Substitutions in an antibody Fv modelled against a Leptotrichia C40 family peptidase

The target is a C40 family peptidase from Leptotrichia: MTSSGAASTAVRDQIISFAQTKLGSPYVWGATGPNTFDCSGFVGYVFKKAANVSLPRVSSSQATFKPRISSMNMTKGDLVFFETTGKGRISHVGIYMGNRQFIHASSGSRRVTVSSLDSNFYNKTFRWAINPFSS

The starting heavy chain (HC) and light chain (LC), each numbered sequentially: VH: EVKLEESGGGLVQPGGSLKLSCAASGFTFNKAPMSWVRQTPDKRLELVAATNLKDDDTYYPDSVKGRFTISRDRAKNTLYLQMSSLKSEDTAMYYCTRTAVVGLTVEEYWGQGTLVTVSA VL: DIVMTQSQKFMSTSVGDRVTVTCKASQNIEDSVAWYQQKPGQSPKGLIYSATIRESGVPDRFIGSGSGTDFTLTISNVQSGDLAEYFCQQTIEPPHTFGAGTKLELK

Every structure and every change in binding described here is a prediction, not a measurement.

Round 1 combines HC F29->S with LC T91->A, and the variant is predicted to perform far better than the starting design. HC position 29, in CDR-H1, has no stable target contact with either residue. In CDR-L3, alanine gives up threonine's hydrogen bond to the backbone of target G108 and only grazes S107 and G108. Meanwhile, the HC V106 backbone gains a hydrogen bond to target R110, and LC E55 replaces HC E108 as that arginine's salt-bridge partner. The smaller side chain may let neighbouring loops settle, though neither substitution is isolated. This variant becomes the template.

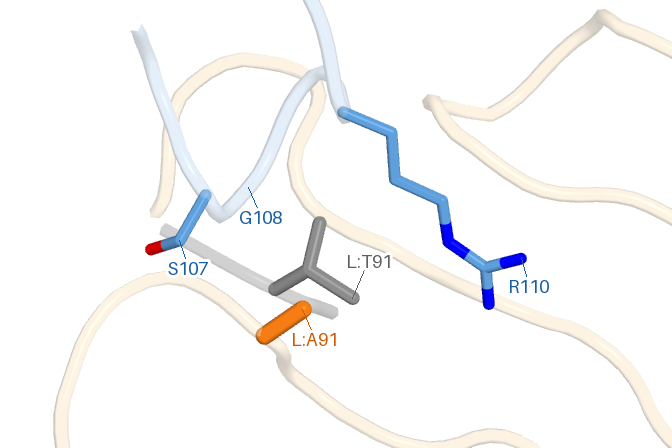
LC T91->A beside target S107, G108 and R110, with the old side chain gray, the new one orange and target residues blue. Here and below, any dashes link polar atoms that lie close in one sampled model; the text goes by what most predictions agree on, which may be fewer bonds.

Round 2 tries HC N52->R with LC I53->T, and predicted affinity comes out far behind the template. In CDR-H2, asparagine rests against target W29 and G30, whereas arginine only brushes S107. The pose shifts, and HC P33 loses target V28 and W29. Arginine may be too long for this spot. In CDR-L2, threonine loses isoleucine's faint contact with target R111. Neither is kept.

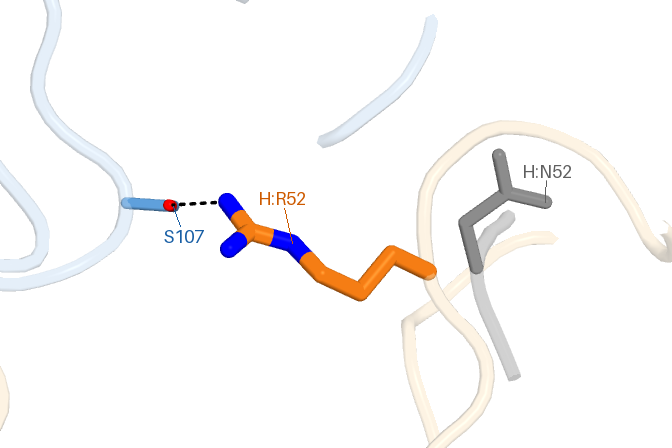
HC N52->R near target S107, with the old binder overlaid on the new pose.

Round 3 introduces HC G103->E and LC Y49->Q, and modelled binding appears greatly diminished. No reliable pose emerges, so the new contacts are unknown. In the template, the CDR-H3 glycine skims target P26 and the framework tyrosine lies against target R110. Losing glycine's flexibility or an aromatic face that suits arginine could each be costly. The template stands.

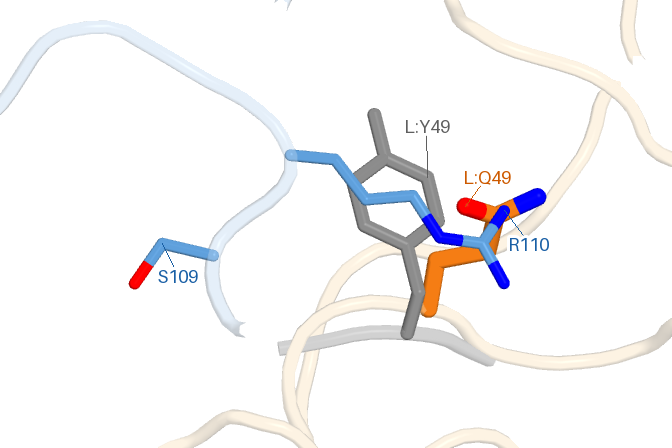
LC Y49->Q near target S109 and R110, with the variant overlaid on the template's pose.

Round 4 pairs HC T99->E with LC E93->L, which is predicted to be harmful to binding. The CDR-H3 threonine has no lasting contact, and glutamate only just reaches target Y27 and V28. In CDR-L3, leucine lies against target T84 as glutamate did, while LC P94 loses target T85. A charge near hydrophobic residues or the loss of a polar CDR-L3 side chain might be responsible. Both are dropped.

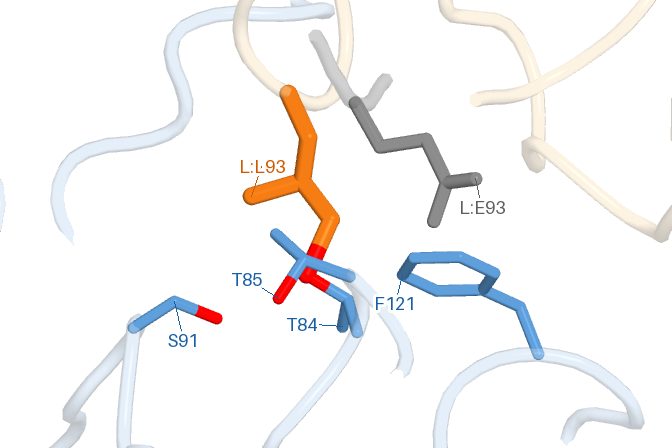
LC E93->L among target T84, T85, S91 and F121.

Round 5 changes the binder by HC N52->D and LC E93->L, and a large impairment is predicted. Aspartate keeps asparagine's contact with target W29 but not G30. Leucine moves from target T84 to F121, and HC D62 loses its salt bridge to target K87. Although leucine on phenylalanine looks favorable, both variants carrying it fall behind, which casts suspicion on E93->L. The template is unchanged.

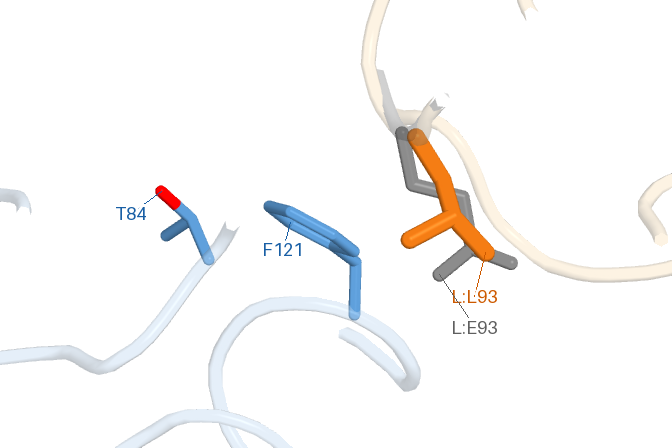
LC E93->L near target T84 and F121, with the old binder overlaid on the new pose.

Round 6 makes HC A50->L and HC K54->T in CDR-H2, and the variant is predicted to perform worse than the template. Alanine grazes target W29, while leucine finds no stable contact. Threonine removes a positive charge near target R57, which ought to help. However, HC D62, LC N28 and LC P94 lose target K87, N120 and T85 respectively, and these losses may outweigh that relief and new contacts from HC E108 and LC E30. Neither substitution stays.

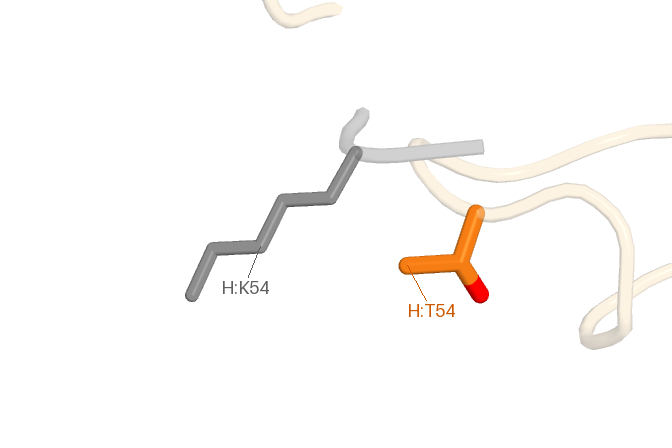
HC K54->T, with the old binder overlaid on the new pose and no target residue close enough to draw.

Round 7 tests HC L53->F with LC S32->E, and computed affinity comes out far behind the template. The variant cannot be placed with confidence. In the template, the CDR-H2 leucine nestles against target V28, G30 and A31, its backbone hydrogen-bonded to that of W29, and the CDR-L1 serine sits against target G108. Both replacements are larger and may crowd these close approaches. Both are discarded.

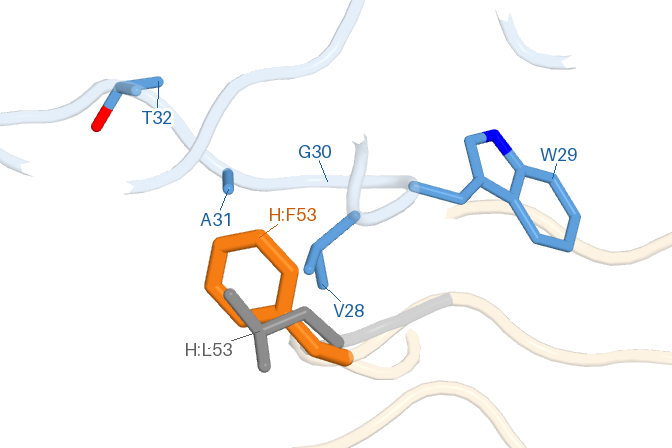
HC L53->F beside target V28, W29, G30, A31 and T32, with the variant overlaid on the template's pose.

Round 8 brings LC N28->Y and LC S32->E to CDR-L1, and predicted binding appears diminished. Tyrosine loses asparagine's contact with target N120. Glutamate still meets target G108, but LC D31 loses its hydrogen bond to target S109 and LC S50 its packing there. A long, charged side chain seems ill suited to this small, neutral stretch, consistent with round 7. The template remains.

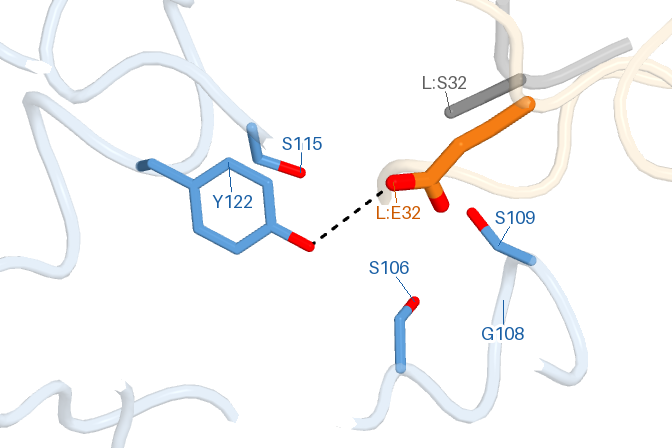
LC S32->E among target S106, G108, S109, S115 and Y122, with the old binder overlaid on the new pose.

Round 9 combines HC V106->N with LC S50->R, and the pair is computed to be harmful to binding. In CDR-H3, asparagine preserves the contacts with target R110 but trades valine's packing on P26 for a hydrogen bond to the Y27 backbone. In CDR-L2, serine's hydrogen bond to target R111 gives way to two positive charges side by side, a plausible cause. The HC D62 salt bridge to target K87 and the LC D31 bond to target S109 also disappear. Neither is retained.

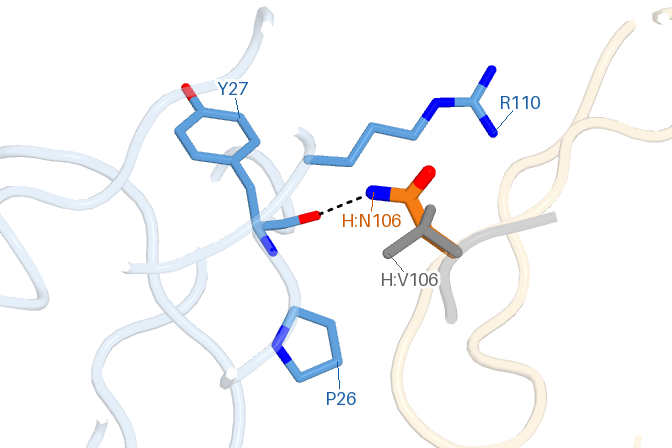
HC V106->N beside target P26, Y27 and R110.

Round 10 changes the binder by HC N52->D and LC S32->N, and enhanced binding is predicted. LC N32 hydrogen-bonds to the backbone of target S109, where serine only rested against G108. Its neutral amide plausibly suits an exposed backbone. HC D52 again keeps target W29 without G30. The pose shifts: HC P33 and L53 lose target V28, L53 trades its backbone bond to W29 for packing, the HC T58 backbone bonds to target K87, and HC E108 regains R110. Since D52 also featured in round 5, LC N32 is the likelier contributor. Both enter the template.

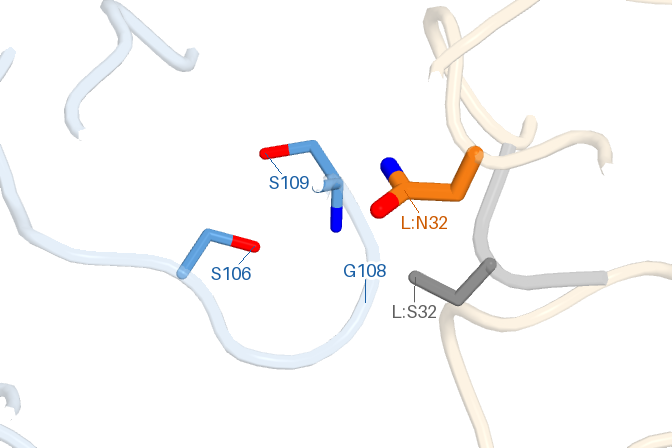
LC S32->N beside target S106, G108 and S109.

Round 11 tries HC P33->F with LC E30->T, and the variant is predicted to perform far worse than the template. Its pose is too uncertain to read. The CDR-H1 proline normally lies against target W29, where phenylalanine may be too bulky. The CDR-L1 glutamate hydrogen-bonds to target S115 and the S116 backbone and touches S119, a span threonine is probably too short to cover. Neither goes forward.

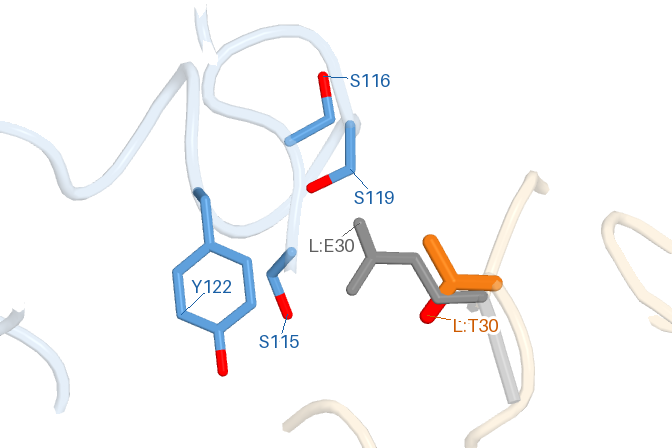
LC E30->T near target S115, S116, S119 and Y122, with the variant overlaid on the template's pose.

Round 12 pairs HC K54->N with LC N32->S, and modelled affinity comes out far behind the template. In this pose lysine lies against target W29, which the shorter asparagine hardly reaches, and HC T58 loses its bond to target K87. Serine and LC D31 both hydrogen-bond to target S109, but asparagine's bond to the backbone is gone. Lysine's long chain and asparagine's reach may both matter. The template holds.

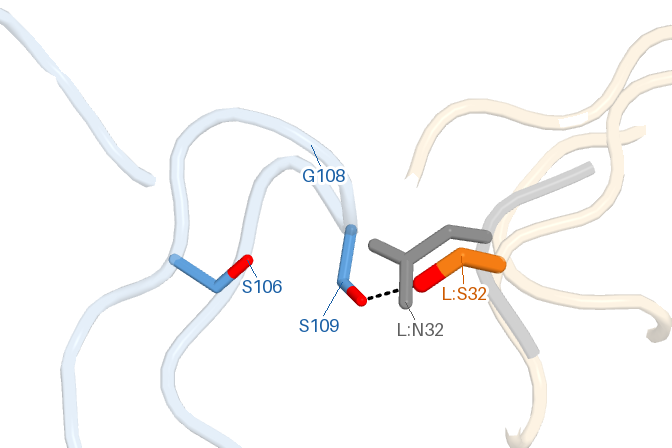
LC N32->S beside target S106, G108 and S109.

Round 13 introduces HC A100->E and LC P94->R, and predicted binding appears enhanced. Neither alanine nor glutamate has a stable target contact from this CDR-H3 position. In CDR-L3, proline has none in the current template, and arginine only brushes target T85. These contacts do not explain the gain. Both join the template.

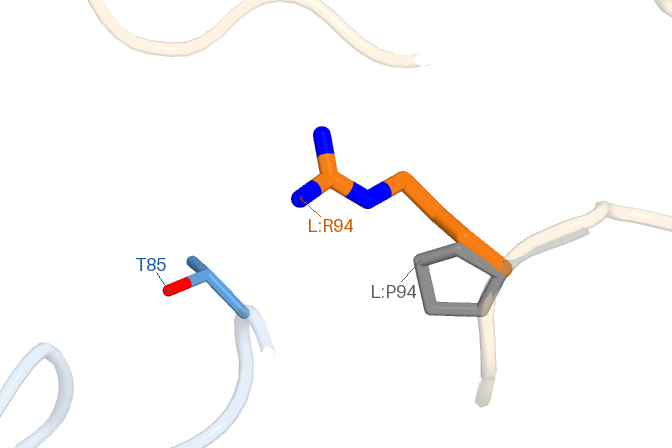
LC P94->R near target T85.

Round 14 makes HC K31->N and LC N32->S, which is predicted to be harmful to binding. Lysine and asparagine in CDR-H1 both just graze target W29. Serine loses asparagine's packing on target G108 and its bond to the S109 backbone, although it and LC D31 again hydrogen-bond to S109. With little changing at HC position 31, and round 12 pointing the same way, the reversion is the likelier cause. Neither is adopted.

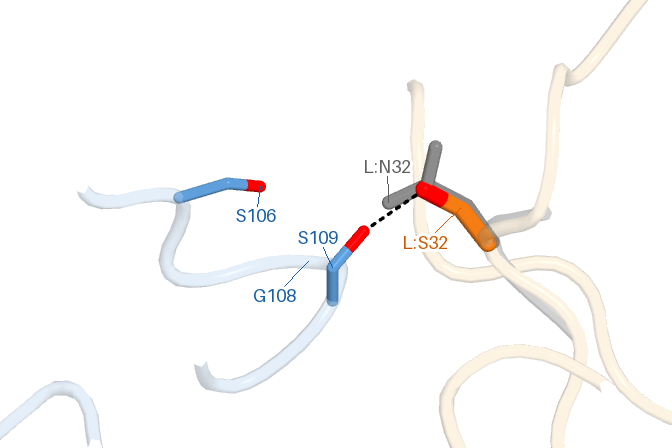
LC N32->S with target S106, G108 and S109 around it.

The best design is the round 13 variant, predicted to bind far better than the start, with a confidently modelled interface. It carries HC F29->S, N52->D and A100->E, and LC S32->N, T91->A and P94->R: VH: EVKLEESGGGLVQPGGSLKLSCAASGFTSNKAPMSWVRQTPDKRLELVAATDLKDDDTYYPDSVKGRFTISRDRAKNTLYLQMSSLKSEDTAMYYCTRTEVVGLTVEEYWGQGTLVTVSA VL: DIVMTQSQKFMSTSVGDRVTVTCKASQNIEDNVAWYQQKPGQSPKGLIYSATIRESGVPDRFIGSGSGTDFTLTISNVQSGDLAEYFCQQAIERPHTFGAGTKLELK

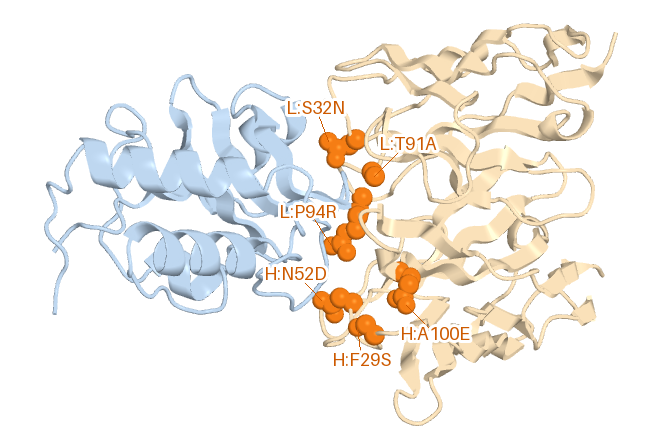
The final complex, with the target pale blue, the binder pale orange and side chains that differ from the start as orange spheres.

The predictions favor an interface built around target R110 and R111, with the caveat that every substitution is tested in a pair. R110 takes salt bridges from HC E108 and LC E55, packing from LC Y49 and a backbone hydrogen bond from HC V106. R111 takes the acidic LC D31, the small, polar LC S50 and the hydrophobic LC I53. The adjoining target G108 and S109 favor compact, neutral partners, with alanine at LC 91 and an amide at LC 32 that reaches the backbone.

On one flank, target P26, V28 and W29 suit the modest hydrophobic side chains of HC V106, V101, P33 and L53. On the other, the models favor LC E30 reaching target S115 and S116, LC I92 against F121, and LC E93 pairing with K124.

The predictions argue against arginine at LC 50 or HC 52, bulky aromatics at HC 33 or 53, glutamate or a return to serine at LC 32, and leucine at LC 93. Shortening LC E30 or HC K54, or removing the ring of LC Y49, also looks risky.